The target was a VapC family toxin from a type II toxin-antitoxin system of the Nostocaceae. Its binding site combined a largely hydrophobic helical surface with a neighbouring β-strand and loops. An 83-residue minibinder met this site chiefly with two helices and a strand. All structures and binding effects described here were computed rather than measured, and however plausible, they remain predictions.

Target sequence: MVILKFYNALKLSVGSSNIFITTVTLEEQLKGRLASISKCAIKPELLAVAHRNLRITQIYFCSMNLLEFDDAAYNSYQRLRQQKIQVGTQDLRIAAIALAKRAIVVTRNQKDFSKVPNLCLEYWTIDGYS

Starting binder sequence: SVEEFISSVREIAQEIFRGGPILIPLRSGRARREGPSADPLEIVRRFFRRALRLAREEFSPEEVEEVKRAMREILEELERELQ

In silico complex, binder last:
Amino acid sequence: MVILKFYNALKLSVGSSNIFITTVTLEEQLKGRLASISKCAIKPELLAVAHRNLRITQIYFCSMNLLEFDDAAYNSYQRLRQQKIQVGTQDLRIAAIALAKRAIVVTRNQKDFSKVPNLCLEYWTIDGYS
Amino acid sequence: SVEEFISSVREIAQEIFRGGPILIPLRSGRARREGPSADPLEIVRRFFRRALRLAREEFSPEEVEEVKRAMREILEELERELQ
């Protein structure tokens, strides 16, 4: 019932936030968690940690609003592919969602996303990386 | 245990901070915003608020204070990475 409590709390707060993440990112994160659980199947202490990480990942995504890779995003994605932009497939899908939804992409990976034409980007000043 | 919880929260906070981009739909009549509401630390803080609610349900008040201290330390570490 902890999951239902978090879902209900998220539902009550959705109207106050315009920050979104994509189902492409959700897919990537869940694949990683399931792979960790599979690797740990015979080591009980590691398996418990892998399951805890899955639960806390679920809490994170329930705190976020999600944008989906829908038909409009697919059409945008196909147009971008025809331009042969040298960006990874998952990043291109994220960019296609942003274009279809007229959304600003906020990222620390400015280099790849700046290759996408007409994409609105926002950056932080990232000085002094160590 | 609370130590395992903190370890998981730290790992996921780092993944949020270094993870994929966030999207902010443009709203009618508003200029684009720069600032705290769009930075990765604000997303981590939102995650921490939710995770802290779970910690309060599962741990003693003393252990919850330990979680809060760890979350502050994690945020300080991530802030240094932005510098």

Each round mutated the reference, meaning the best binder so far. Residues belong to the binder unless identified as the target's.

## Round 1: F5Y+Q83S

The F5Y+Q83S variant was predicted to bind about as well as the starting reference, and was not kept. In helix 1, tyrosine lay against target I56 as phenylalanine had, its hydroxyl finding no evident partner. Terminal Q83 had only grazed target Y129, so serine had little to lose.

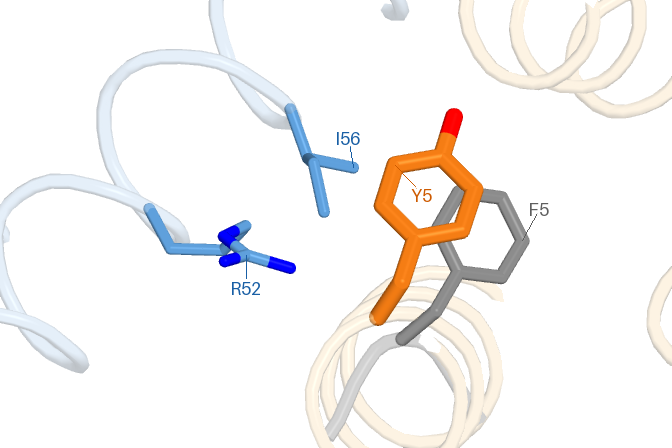
F5Y beside target R52 and I56, with the old side chain gray, the new one orange and target residues blue. Dashes in these pictures mark polar contacts in a single prediction; some don't hold up in repeat predictions, and the text doesn't count them.

## Round 2: S8A+D39S

In silico, S8A+D39S raised affinity, and the variant became the reference. In helix 1, position 8 traded a hydrogen bond to target N53 for packing against target F6. The pose shifted, bringing F5 and V9 onto the same ring, which suggested a favorable nonpolar cluster. Loop position 39 remained peripheral.

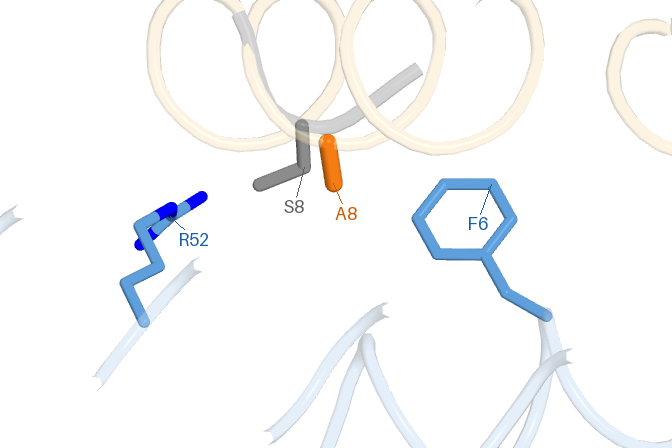
S8A near target F6 and R52, with the old binder laid onto the new pose.

## Round 3: I12L+P40R+R45Y

I12L+P40R+R45Y brought a large predicted loss of affinity and was discarded. I12 had nestled against target F6, L10 and I56. In helix 2, P40 had rested on target W124, while R45 skimmed target I126. No reliable pose emerged for the variant, leaving the cause unresolved.

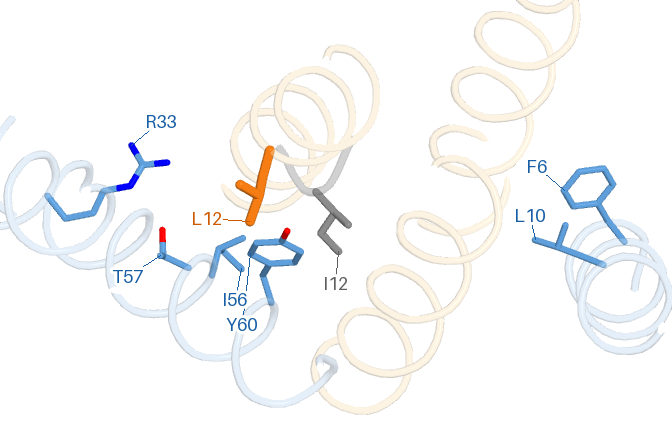
I12L among target F6, L10, I56 and Y60.

## Round 4: I22L+G35S

Where I22L+G35S was introduced, predicted affinity climbed, and both mutations were kept. On the strand, L22 preserved the backbone hydrogen bond to target V106 and the contact with target I19, and also reached target I21. Loop position 35 made no lasting contact either way, so leucine's shape seemed the likelier contributor, though it was not tested alone.

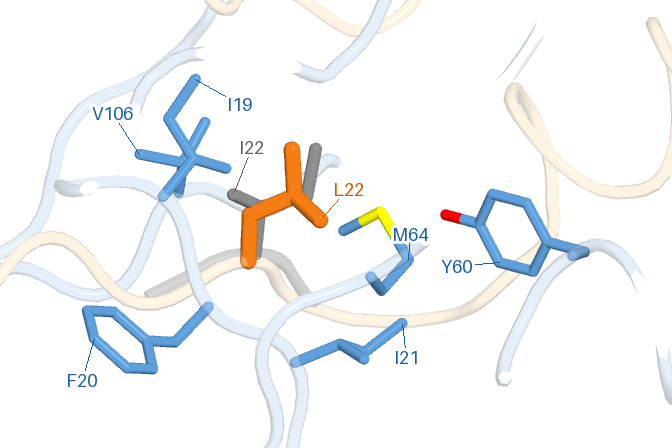
I22L beside target I19, I21 and V106.

## Round 5: L23M+I24H

The L23M+I24H variant was expected to bind far less avidly than the reference, and was dropped. L23 had filled a pocket of target T22, L67, I97, A98 and A103, while I24 lay against target V106; both had made backbone hydrogen bonds to the target. The variant could not be placed with confidence. Flexible methionine and polar histidine may have suited this aliphatic surface poorly.

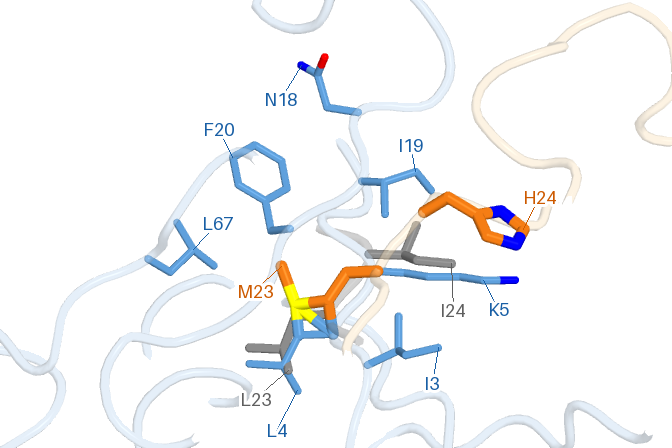
L23M+I24H with target N18, I19, F20 and L67.

## Round 6: A8M+P40M

In silico, A8M+P40M lowered affinity, and the reference stood. In a shifted pose, M8 lay against target R33, N53 and I56 instead of target F6, which F5 and V9 also left. Position 40 moved from target W124 to target I19. Methionine was perhaps too long for the space alanine had occupied.

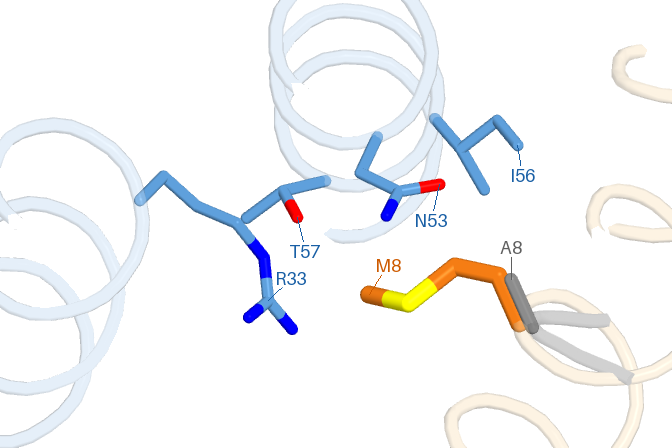
A8M near target R33, N53 and I56, with the old binder superposed on the new pose.

## Round 7: L22V+F47R

L22V+F47R gave a predicted loss of affinity and was set aside. V22 kept its backbone bond but packed against target V106 instead of target I21. In helix 2, F47 had covered target F6, A9 and L10; arginine retained only the last and bonded to the backbone of target S63. That polar link may not have repaid the lost hydrophobic cover.

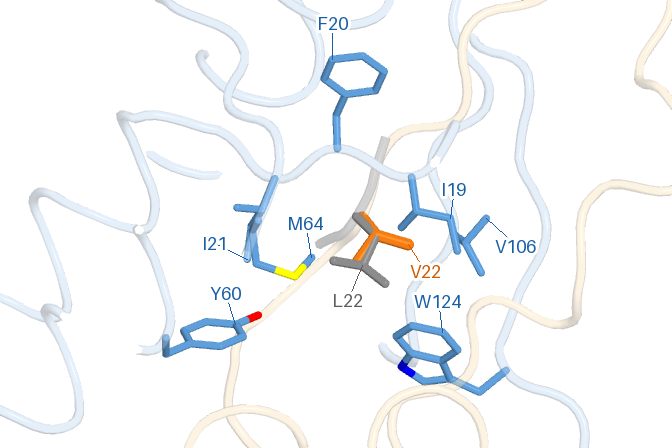
L22V beside target I19, I21 and V106.

## Round 8: I24W+R50W

With I24W+R50W, modelled affinity fell steeply, and neither mutation was kept. W24 lost the backbone bond to target I104 and merely brushed its surroundings. In helix 2, position 50 left target A9 and L12 for target C62 and S63 as the pose shifted. The original arrangement apparently could not accommodate one or both indole rings.

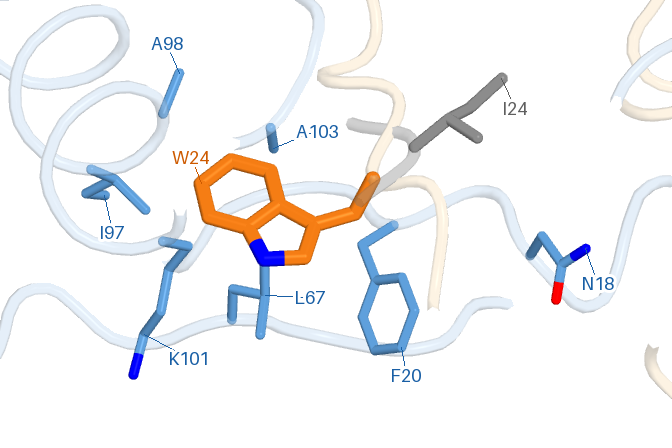
I24W with target N18, F20 and A103.

## Round 9: E15L+E34G

The E15L+E34G variant was predicted to bind more avidly than the reference, and replaced it. In helix 1, E15 had formed a salt bridge with target R33 and a hydrogen bond with target T57. Leucine surrendered both, stayed against target Y60 and reached target Q29. Nonpolar packing may have served better than a charge that was costly to desolvate, although G34, in a loop away from the interface, could have helped indirectly.

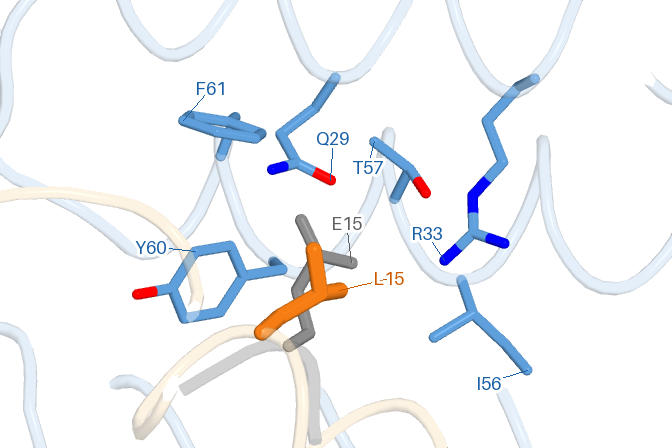
E15L among target Q29, R33, T57 and Y60.

## Round 10: R18N+L26N+L41M

In silico, R18N+L26N+L41M left affinity about the same and was not adopted. N18, in helix 1, replaced a like-charge approach to target R108 with a hydrogen bond, while M41, in helix 2, lost touch with target I126. These effects may have cancelled. Loop residue N26 preserved leucine's backbone bond to target R102 and its contact with target I104.

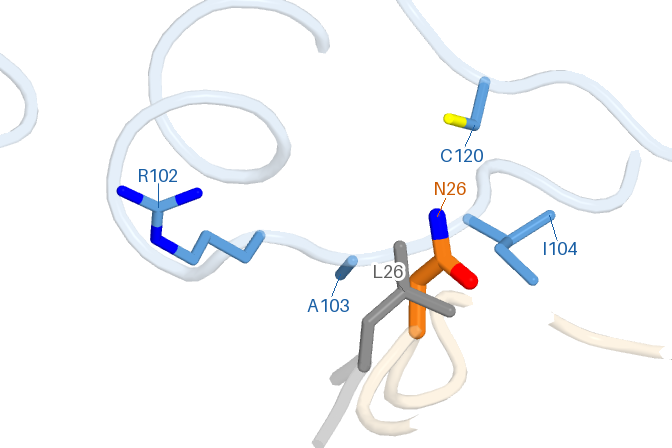
L26N beside target R102 and I104.

## Round 11: E11I+G20N+L22I

E11I+G20N+L22I produced a large predicted loss and was rejected. In helix 1, I11 still touched target N53 and I56 but forfeited the salt bridge to target R33, which had already lost E15 as a partner. Loop position 20 still grazed target T25, and I22 added packing against target V106 and W124. The missing charge, the loss of glycine's flexibility and the altered branching were all possible causes.

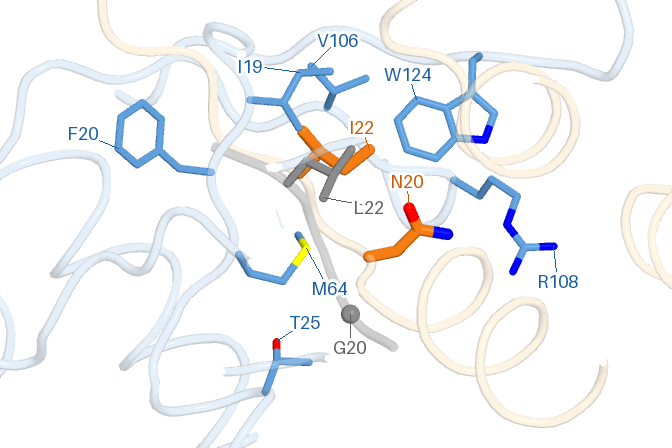
L22I+G20N near target I19, T25, V106 and W124.

## Round 12: L23Y+P40Y

Where L23Y+P40Y was made, computed affinity slipped, and the reference was retained. Y23 abandoned leucine's pocket and the backbone bond to target F20, settling by target N18 and I104 in a shifted pose. Y40 left target W124 for target Y60 and M64. Tyrosine was plausibly too large or polar for the pocket.

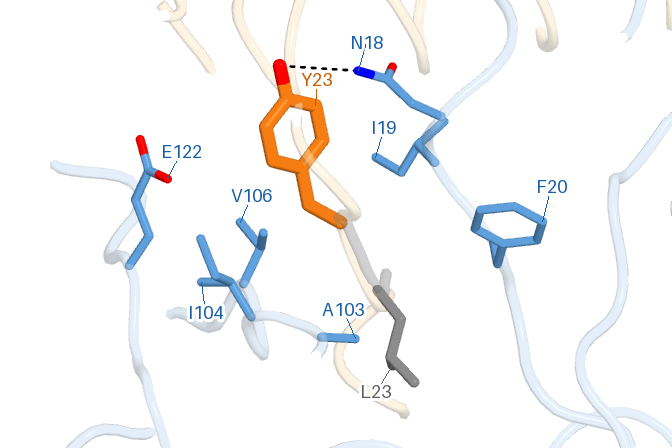
L23Y beside target N18, F20 and I104.

## Round 13: L15A+S35G

The L15A+S35G variant was expected to bind less avidly than the reference, and went no further. A15 still touched target Y60 but no longer reached target Q29, and E11 switched its salt bridge from target R33 to target R52. G35 scarcely met target E122. Alanine probably left the space at position 15 underfilled.

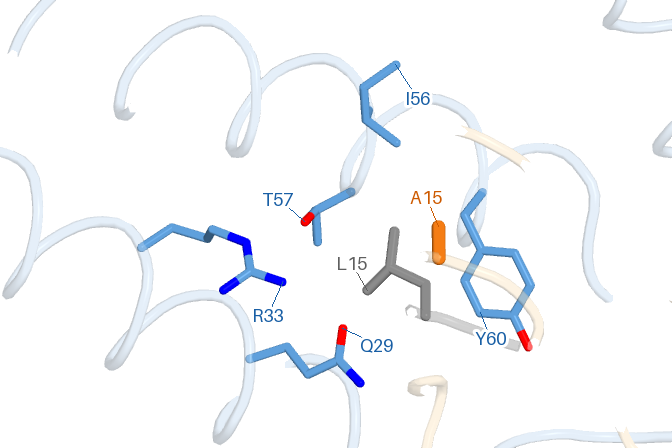
L15A among target Q29, R33 and Y60.

## Round 14: I12A+I24V+A51L

In silico, I12A+I24V+A51L raised affinity, and all three mutations were carried forward. A12 kept target F6 but released target L10 and I56, while L51, in helix 2, packed against that same ring, which alanine had hardly reached. This suggested a useful redistribution of bulk between the helices. V24 held the backbone bond to target I104 but lost side-chain contact with target V106.

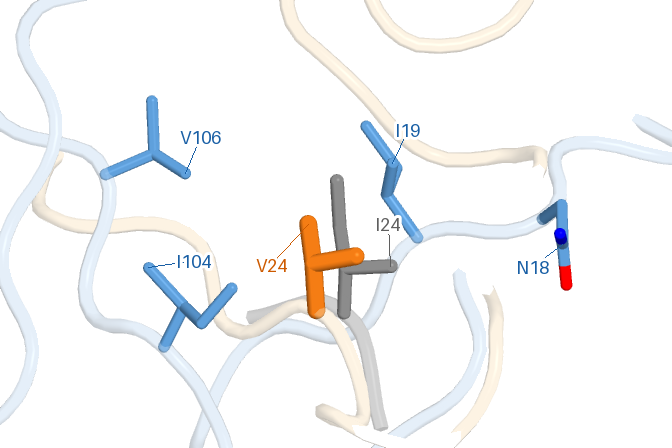
I24V beside target I104 and V106.

## Round 15: L22Q+R50K+E58A

L22Q+R50K+E58A yielded roughly unchanged predicted affinity, so the reference stayed. Q22 kept its backbone bond and exchanged target I21 for target W124. K50 kept target A9 but lost target L12, and A58, in helix 2, gave up a salt bridge to target K5. The lost contacts thus appeared dispensable here, so reaching target I21 could not by itself explain leucine's earlier showing.

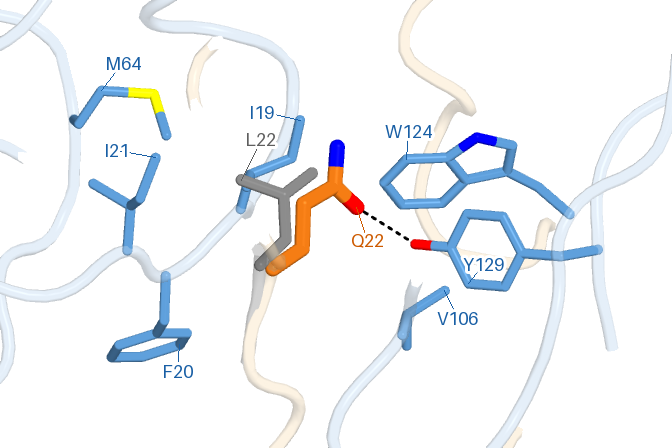
L22Q near target I19, I21, V106 and W124.

## Round 16: G19A+L26P+L54I

With G19A+L26P+L54I, predicted affinity rose, giving a new reference. Loop residue A19 kept its backbone bond to target Q29 and added packing against target Y60. P26, lacking an amide hydrogen, lost the backbone bond to target R102; it still leaned on that residue but left target I104 and C120. Nearby, V24 gained packing against target I104 and V106, and R27 paired with target E122. I54, in helix 2, met target K5 as leucine had. Stiffer loops on either side of the strand may have helped seat it.

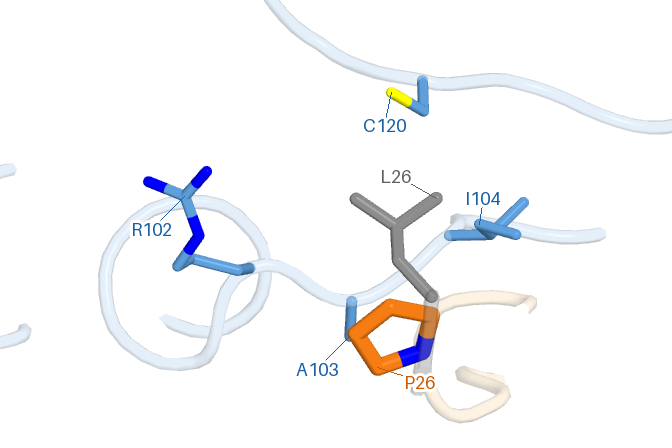
L26P beside target R102, I104 and C120.

## Round 17: S7Q+L22F+I43Y

The S7Q+L22F+I43Y variant was predicted to bind less avidly than the reference, and was not kept. Q7, in helix 1, retained the hydrogen bond to target R52, and F22 kept all of leucine's partners. In helix 2, Y43 left target V14 for target S17 and I19. A19 lost its bond to target Q29, but G20 gained one to target T25, so the contacts offered no clear explanation.

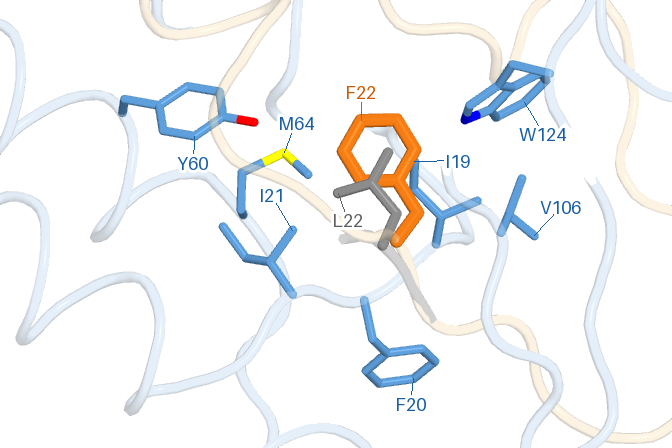
L22F among target I19, I21, V106 and W124.

## What the target asked of a binder

The best design came from round 16, with predicted binding far better than at the start. It carried S8A+I12A+E15L+G19A+I22L+I24V+L26P+E34G+G35S+D39S+A51L+L54I.

Final binder sequence: SVEEFISAVREAAQLIFRAGPLLVPPRSGRARRGSPSASPLEIVRRFFRRLLRIAREEFSPEEVEEVKRAMREILEELERELQ

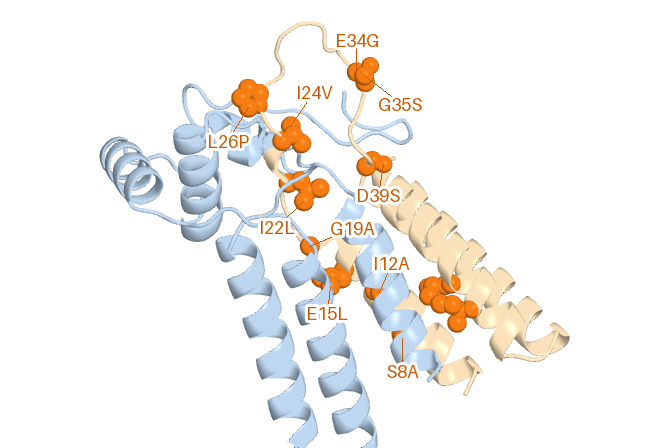
The final complex, with the target pale blue, the binder pale orange and side chains that differ from the start shown as orange spheres.

Because mutations always came in groups, preferences at single positions remained inferences. The predictions favored a strand whose backbone bonded to target V106, F20 and I104, carrying leucine at 22, leucine in the pocket at 23, and valine or isoleucine at 24. Alanine at 19 and proline at 26 suited the flanking loops.

On the helices, they favored a nonpolar enclosure for target F6, built from small A8 and A12 and larger F5, V9, F47 and L51. Leucine at 15 against target Q29 and Y60, glutamate at 11 facing target R33, and proline at 40 on target W124 completed the interface.

The predictions argued against aromatic residues at 22 to 24, a long side chain at 8, a charge at 47, a shortened side chain at 15, and replacement of E11 or P40. Each appeared only in variants expected to bind more weakly.